# Interface substitutions in a minibinder against ApaG

The target was the ApaG protein from Sphingosinicellaceae, possibly represented here by a single domain. Its binding site comprised several β-strands, adjoining loops and a short helix. All structures were modelled, and every effect on binding reflects a computed assessment of the interface, not a measurement.

Target sequence: MPGLFSAVATTEGISVRVQPRYAADQSDPANGHWVWHYHIRVENGSGMEVQLIDRHWIITDGHGVRKDVMGEGVVGEQPVIAPGGSYDYVSGCPLATPMGYMVGRFGMVDGGGRRFEVAIPGFDLLSPDAKGAAN

Starting 76-residue minibinder: MSIVEKLKEEAYELLKKALDESERNGASLMTAFLRILEKLFERYGGYFSYEDIQDILFSIFYIVREELEEERRRKQ

Here is the predicted structure of the unmutated complex.
Amino acid sequence: MPGLFSAVATTEGISVRVQPRYAADQSDPANGHWVWHYHIRVENGSGMEVQLIDRHWIITDGHGVRKDVMGEGVVGEQPVIAPGGSYDYVSGCPLATPMGYMVGRFGMVDGGGRRFEVAIPGFDLLSPDAKGAAN
Amino acid sequence: MSIVEKLKEEAYELLKKALDESERNGASLMTAFLRILEKLFERYGGYFSYEDIQDILFSIFYIVREELEEERRRKQ
Repeated sequence: MPGLFSAVATTEGISVRVQPRYAADQSDPANGHWVWHYHIRVENGSGMEVQLIDRHWIITDGHGVRKDVMGEGVVGEQPVIAPGGSYDYVSGCPLATPMGYMVGRFGMVDGGGRRFEVAIPGFDLLSPDAKGAAN
Repeated sequence: MSIVEKLKEEAYELLKKALDESERNGASLMTAFLRILEKLFERYGGYFSYEDIQDILFSIFYIVREELEEERRRKQ
């Protein structure tokens, strides 16, 4: 589904767009399980080929507990993105709270072999339980 | 076939079976997802972290859901 992206960040001509969606069918709030899917689009407006090498997420739950998630690639891939090209993927985030927050970075290599980091914009993870609790 | 491709293929088959079961009899998708994640970590934890397997499994889950929805539309 072409999505509305709720957050965007641009670093050295590389734009990262994010759209989270609460996954009610994978969630089980009665047992303390909340799941969001998030759609990422990485757009290469830099004029050079780039390759995504690794990821680093900082995830904060509704209790303020922070967790770092680091790994090679995304969804088992280290995509090479041509100038003017883009790469899309979907993954997910489980929390033990009905709300949280994610922000991160992608490690990249450009066509000249230079390593650099690209910001992933921060975004809220909100479930219907979190919005209802405000009353 | 690379080890990551083997992981993805196994994840796909397990998740497709779980989604078919859920549609047929209402079996819990959350329970199936967690069981599959533990099984895949048992098999592939020597090659991939728990978090990498989870990252992949969420992606495959989304793909399988999309394919099943496409099949339903084409049958109508």

The binder's third helix lay against the strands and the target's Val74–Glu77 loop, with its first and second helices contributing at the edges. Each variant was made from, and compared with, the current lead, initially the starting design. All substitutions were in the binder.

## Ile56Met

Ile56Met reduced predicted binding. In the third helix, both side chains packed against target Val75 and Gly76, so the contacts did not explain the difference. Branched isoleucine may fit this loop more snugly than flexible methionine.

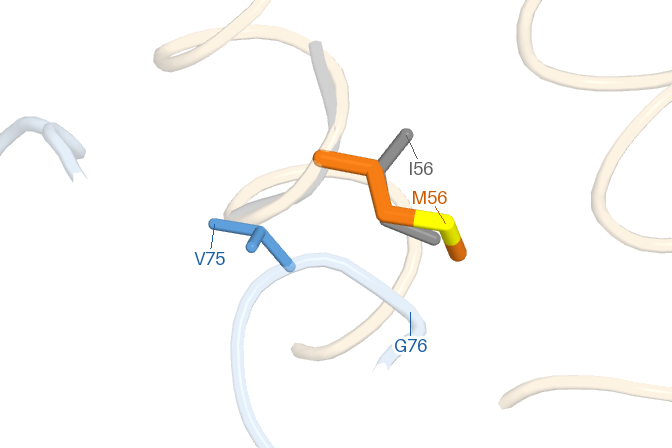
Ile56Met beside target Val75 and Gly76, with the old side chain gray, the new one orange and target residues blue. Each close-up shows one of several predicted models, with close polar atoms joined by dashes; a bond that most other predictions lack is treated as absent in the text.

## Ser59Asp

The Ser59Asp variant ranked far lower. Serine, in the third helix, had touched target Val75 and hydrogen-bonded to the backbone of target Val90, whereas the variant could not be placed reliably. Aspartate brings a charge and cannot donate a hydrogen bond, either of which could be costly here.

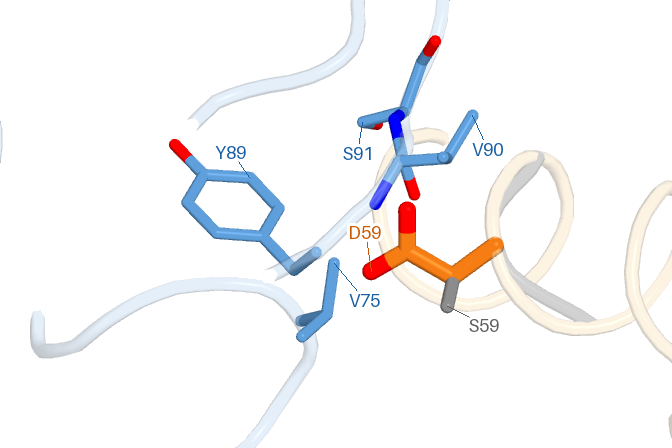
Ser59Asp overlaid on the lead's pose, with target Val75, Tyr89, Val90 and Ser91.

## Val4Phe

Predicted affinity fell sharply with Val4Phe. The first-helix valine had rested against target Gly76, and its replacement left the binding mode uncertain. An aromatic ring was probably too bulky so close to the loop backbone.

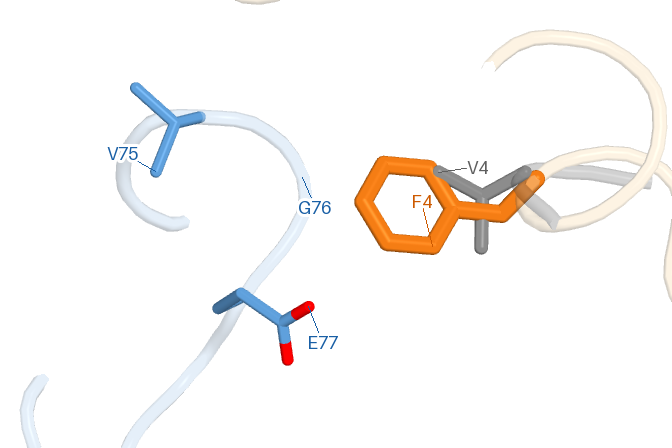
Val4Phe overlaid on the lead's pose, with target Val75, Gly76 and Glu77.

## Asp55Asn

Asp55Asn was computed to be highly unfavorable. This third-helix aspartate had formed a salt bridge with target Arg55 and hydrogen bonds with target Ser91 and the Val75 backbone. Asparagine gave no dependable model of the complex. Because it is similar in shape but neutral, the result pointed to a need for negative charge.

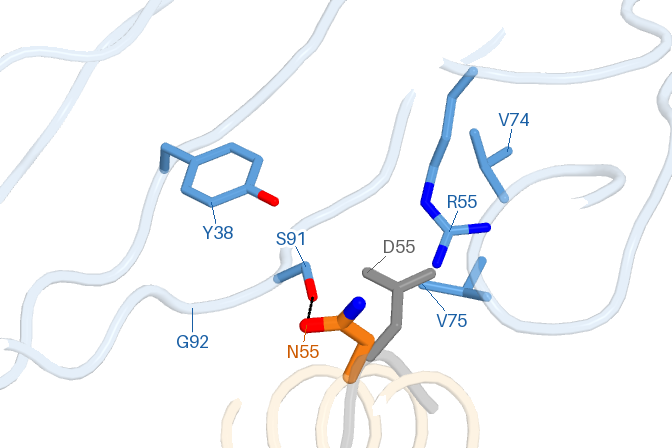
Asp55Asn with target Arg55, Val74, Val75 and Ser91.

## Phe33His/Ile56Asn

Together, Phe33His/Ile56Asn greatly reduced predicted binding. Second-helix Phe33 had only grazed target Gln26, while Ile56 had covered target Val75 and Gly76. The variant's placement was uncertain. Making these hydrophobic positions polar may have disturbed the interface or the binder's own packing, but their effects could not be separated.

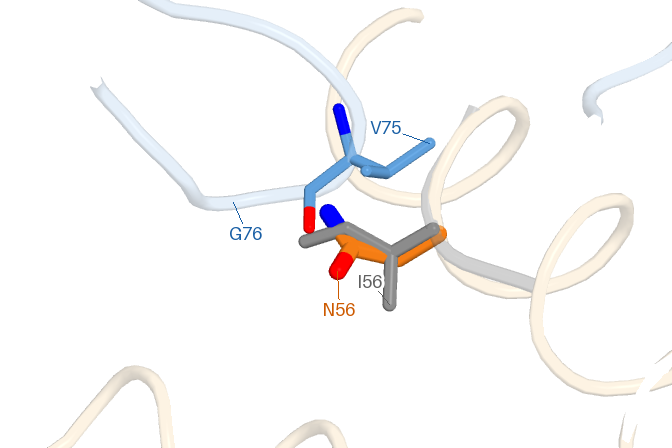
Ile56Asn from the paired variant, overlaid on the lead's pose with target Val75 and Gly76.

## Phe33Trp

Phe33Trp was expected to be a much weaker binder. No reliable arrangement emerged, which phenylalanine's marginal contact with target Gln26 did little to explain. The larger ring might have altered packing between the binder's helices.

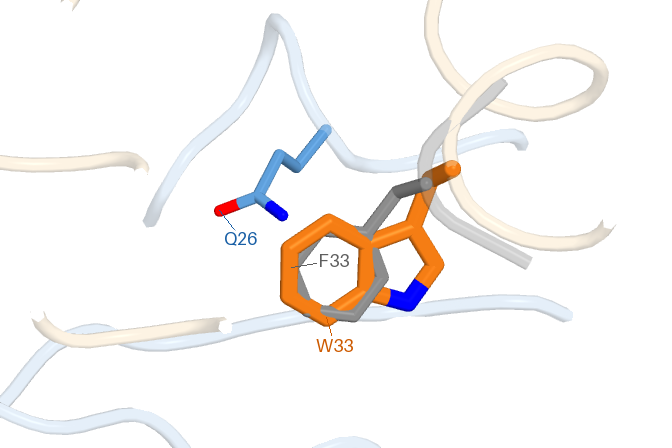
Phe33Trp near target Gln26.

## Ser59Asn

Ser59Asn improved predicted binding and became the current lead. Asparagine kept serine's contact with target Val75 and its hydrogen bond to the target Val90 backbone, while binder Lys8 gained packing against target Gly76. Serine and asparagine are both neutral donors, unlike aspartate, and the longer amide may have reached the backbone more comfortably.

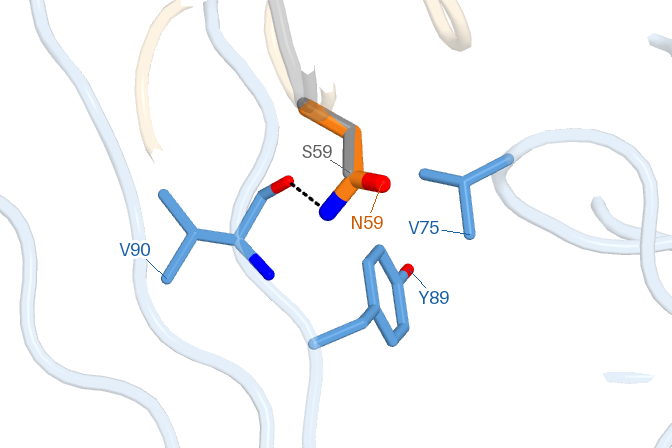
Ser59Asn with target Val75, Tyr89 and Val90.

## Glu51Thr/Asp52Gln

The Glu51Thr/Asp52Gln variant ranked far below the lead. Early in the third helix, Glu51 had packed against target Val69 and Asp52 had paired with target Arg55. Without these acids, the complex could not be modelled with confidence. Lost charge complementarity was a plausible cause, although neither substitution was isolated.

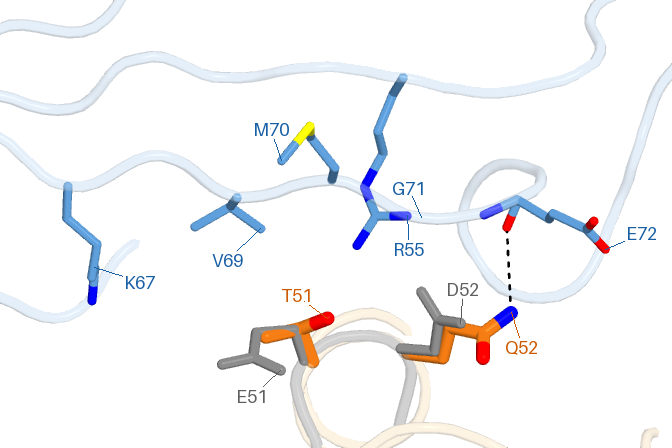
Glu51Thr/Asp52Gln with target Arg55, Lys67, Val69 and Gly71.

## Asp55Leu

With Asp55Leu, predicted affinity decreased steeply. The variant lacked a well-defined binding mode. Leucine's side chain can reproduce neither aspartate's salt bridge to target Arg55 nor its hydrogen bonds, so hydrophobic bulk appeared to be no substitute for the carboxylate.

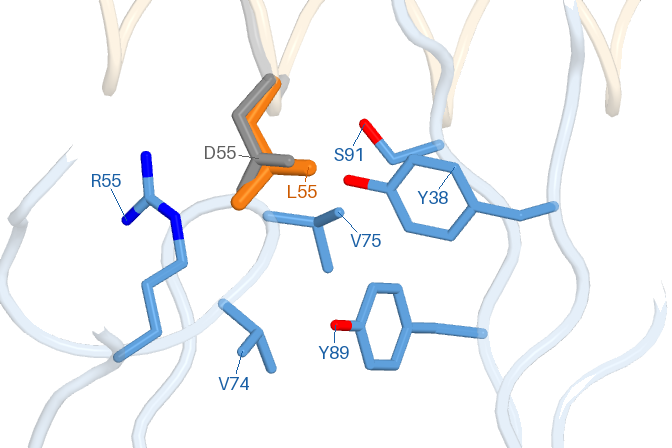
Asp55Leu overlaid on the lead's pose, with target Arg55, Val74, Val75 and Ser91.

## Phe33Trp/Arg65His

Phe33Trp/Arg65His was computed to be unfavorable. Tryptophan, like phenylalanine, only brushed target Gln26. In the third helix, arginine's salt bridge with target Asp25 gave way to a glancing histidine contact, and binder Lys8 no longer packed against target Gly76. The earlier Phe33Trp result made tryptophan a suspect, although it came from a different lead.

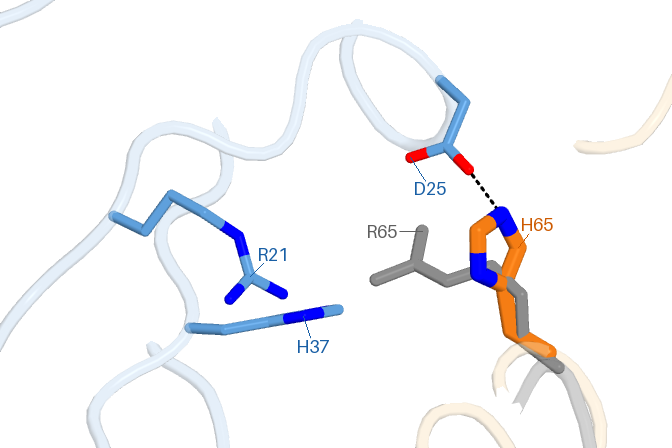
Arg65His from the paired variant, with target Arg21, Asp25 and His37.

## Asp52Glu/Phe61Trp

Predicted binding was greatly reduced by Asp52Glu/Phe61Trp. Glu52 exchanged the salt bridge with target Arg55 for contacts with target Gly71 and the Glu72 backbone. Third-helix Trp61 gained a hydrogen bond to target Gln26 but lost phenylalanine's packing against target His37. Binder Glu51 gained a backbone hydrogen bond with target Arg55, while binder Lys8, Met30 and Gln54 each lost packing. The larger side chains may jointly have shifted the binder.

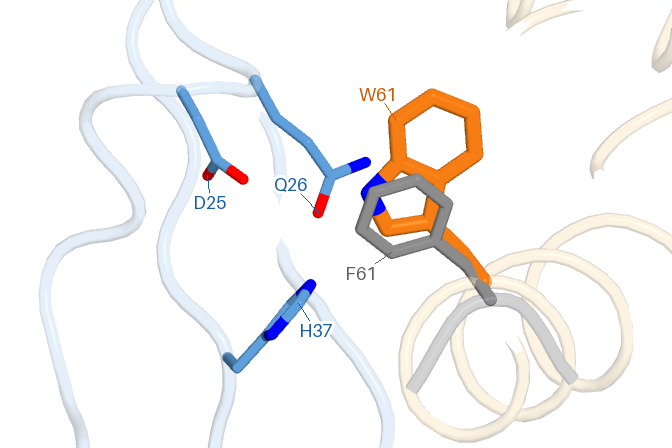
Phe61Trp from the paired variant, with target Asp25, Gln26 and His37.

## Met30Tyr/Asp55Glu

Met30Tyr/Asp55Glu ranked higher and was carried forward as the current lead. Second-helix methionine had touched target Gln26, Asp28 and His33, whereas tyrosine centered on His33 and added a hydrogen bond to it. Glu55 retained the salt bridge with target Arg55 and the bond to the target Val75 backbone. It also reached target Val74, although its side chain did not keep the bond to target Ser91. Binder Lys8 lost its packing against target Gly76. Either substitution could have supplied the gain.

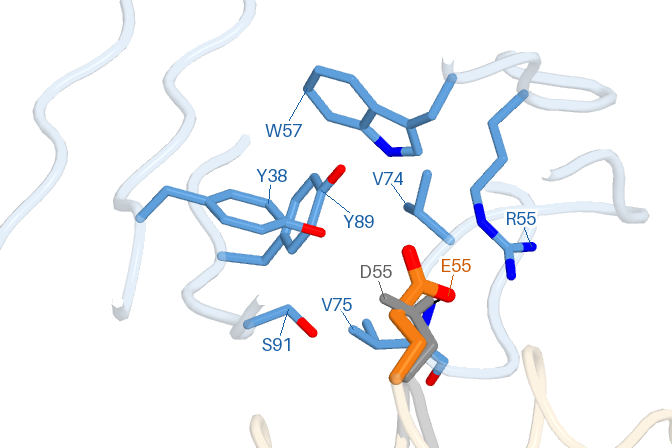
Asp55Glu from the paired variant, with target Arg55, Val74, Val75 and Ser91.

## Asp52Gly

Asp52Gly caused a large drop in predicted affinity. It removed a carboxylate paired with target Arg55 and left the binder's position unresolved. Glycine may also have destabilized the helix, but every variant altering Asp52 had ranked far lower, consistent with a need for this short acid.

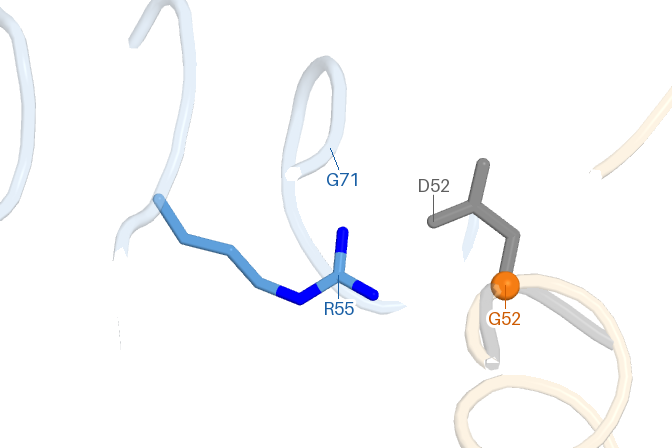
Asp52Gly overlaid on the lead's pose, with target Arg55 and Gly71.

## Arg65Gly

Arg65Gly was expected to be a stronger binder and became the current lead. Arginine's salt bridge with target Asp25 disappeared, and glycine made no persistent target contact, so the contacts did not account for the gain. This peripheral ion pair was evidently dispensable in the model, and its loss alone was unlikely to explain the Phe33Trp/Arg65His result.

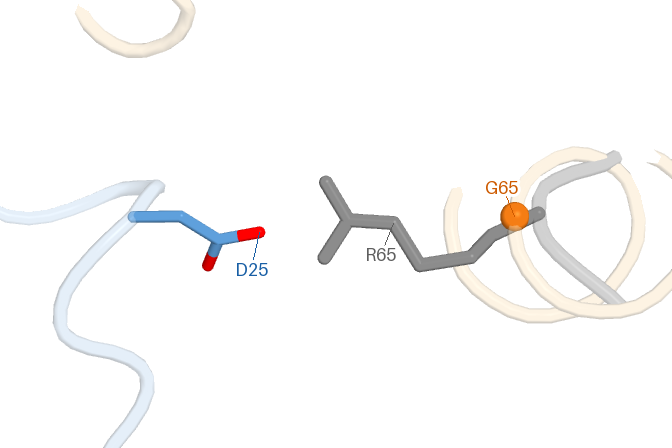
Arg65Gly near target Asp25.

## Arg72Lys

Predicted binding was essentially unchanged by Arg72Lys, which was not retained. Late in the third helix, neither side chain engaged the target consistently, and the positive charge was preserved.

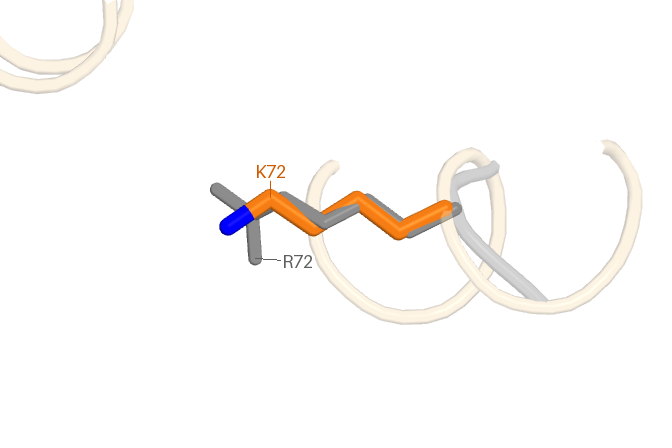
Arg72Lys, with no target residue close enough to be drawn.

## Glu55Arg

The Glu55Arg variant ranked far lower. Glutamate had paired with target Arg55 and bonded to the target Val75 backbone, but the charge-reversed variant had no credible placement. Repulsion between the binder's and the target's arginines was a likely cause, in keeping with the neutral replacements tried here.

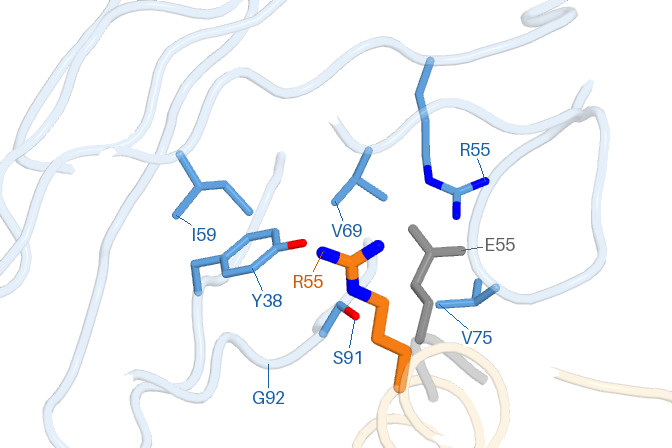
Glu55Arg with target Arg55, Val69, Val75 and Ser91.

## Tyr30Leu

Tyr30Leu ranked about level with the current lead, which kept tyrosine. Leucine gave up the hydrogen bond to target His33 but still packed against His33 and Asp28, and added target Gln26. Binder Lys8 and Glu51 gained packing against target Gly76 and Lys67, respectively. The hydrogen bond thus seemed replaceable by other contacts.

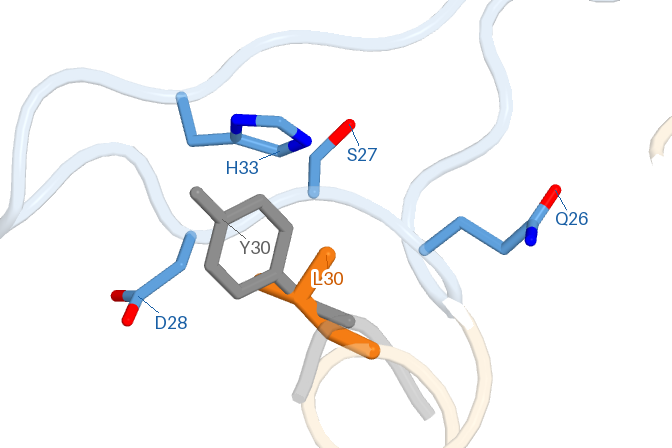
Tyr30Leu with target Gln26, Ser27, Asp28 and His33.

## Phe58Leu

Predicted affinity decreased with Phe58Leu. From the middle of the third helix, phenylalanine had spanned target Gln26, Val35, Ser91, Gly92 and Pro94, whereas leucine reached only Gly92. Binder Tyr30 picked up target Val35 and Pro94 but lost its hydrogen bond to target His33, and binder Glu51 lost a salt bridge with target Lys67. A broad, flat ring probably filled the space over the strand glycine better.

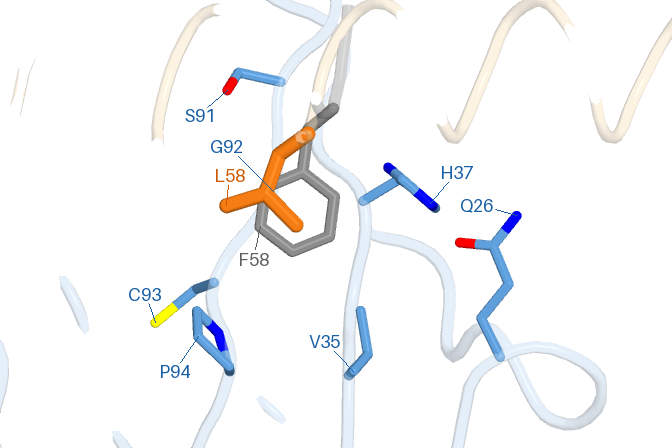
Phe58Leu with target Gln26, Val35, Ser91, Gly92 and Pro94.

## Ser2Thr

Ser2Thr had no appreciable effect on predicted binding and was not kept. Both small hydroxyl residues, in the binder's N-terminal loop, lacked any sustained target contact.

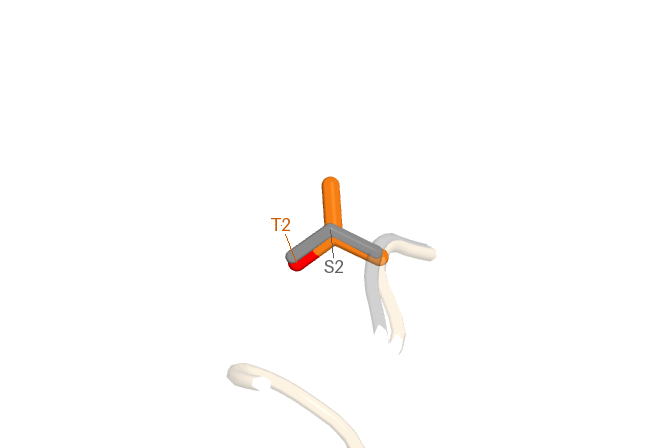
Ser2Thr, with no target residue near enough to be drawn.

## The resulting design

The best design carried Met30Tyr/Asp55Glu/Ser59Asn/Arg65Gly. It ranked far above the starting design, and its interface was predicted with confidence.

Final sequence: MSIVEKLKEEAYELLKKALDESERNGASLYTAFLRILEKLFERYGGYFSYEDIQEILFNIFYIVGEELEEERRRKQ

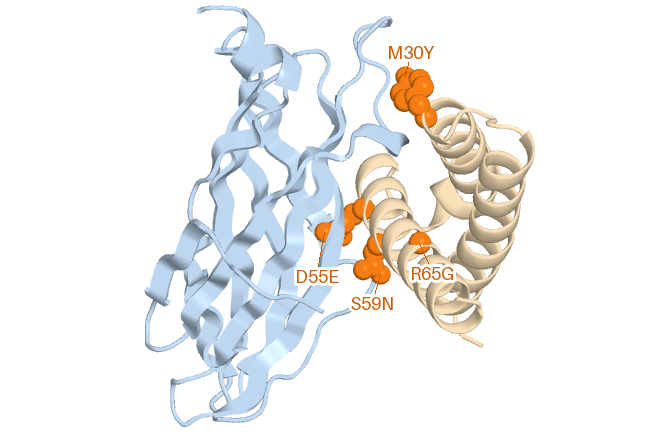
The final complex, with the target pale blue, the binder pale orange and side chains that differ from the start as orange spheres.

## What the predictions favor at this site

The predictions favored a helix presenting acidic side chains to target Arg55. Binder position 55 accepted aspartate or glutamate, whereas amide, hydrophobic and basic replacements were strongly disfavored. Aspartate was preferred at position 52, and neighboring Glu51 paired with target Lys67. Position 59 favored a neutral hydrogen-bond donor facing the target Val90 backbone, with asparagine ahead of serine and aspartate best avoided.

Around this polar center, the models favored close-fitting hydrophobic residues: binder Phe58 over target Gly92 and Pro94, Ile56 against target Val75 and Gly76, and a compact Val4 beside target Gly76. Binder Phe61 also packed against target Gln26 and His37, although it was never changed alone. Binder Lys8, Gln54 and Tyr62 contributed contacts but were not varied.

The periphery was more permissive in the predictions. Tyrosine and leucine served similarly at position 30, conservative changes at positions 2 and 72 mattered little, and position 65 needed no salt bridge with target Asp25. The main changes to avoid were loss of negative charge near target Arg55, a smaller side chain at position 58, and added bulk at positions 4 and 33.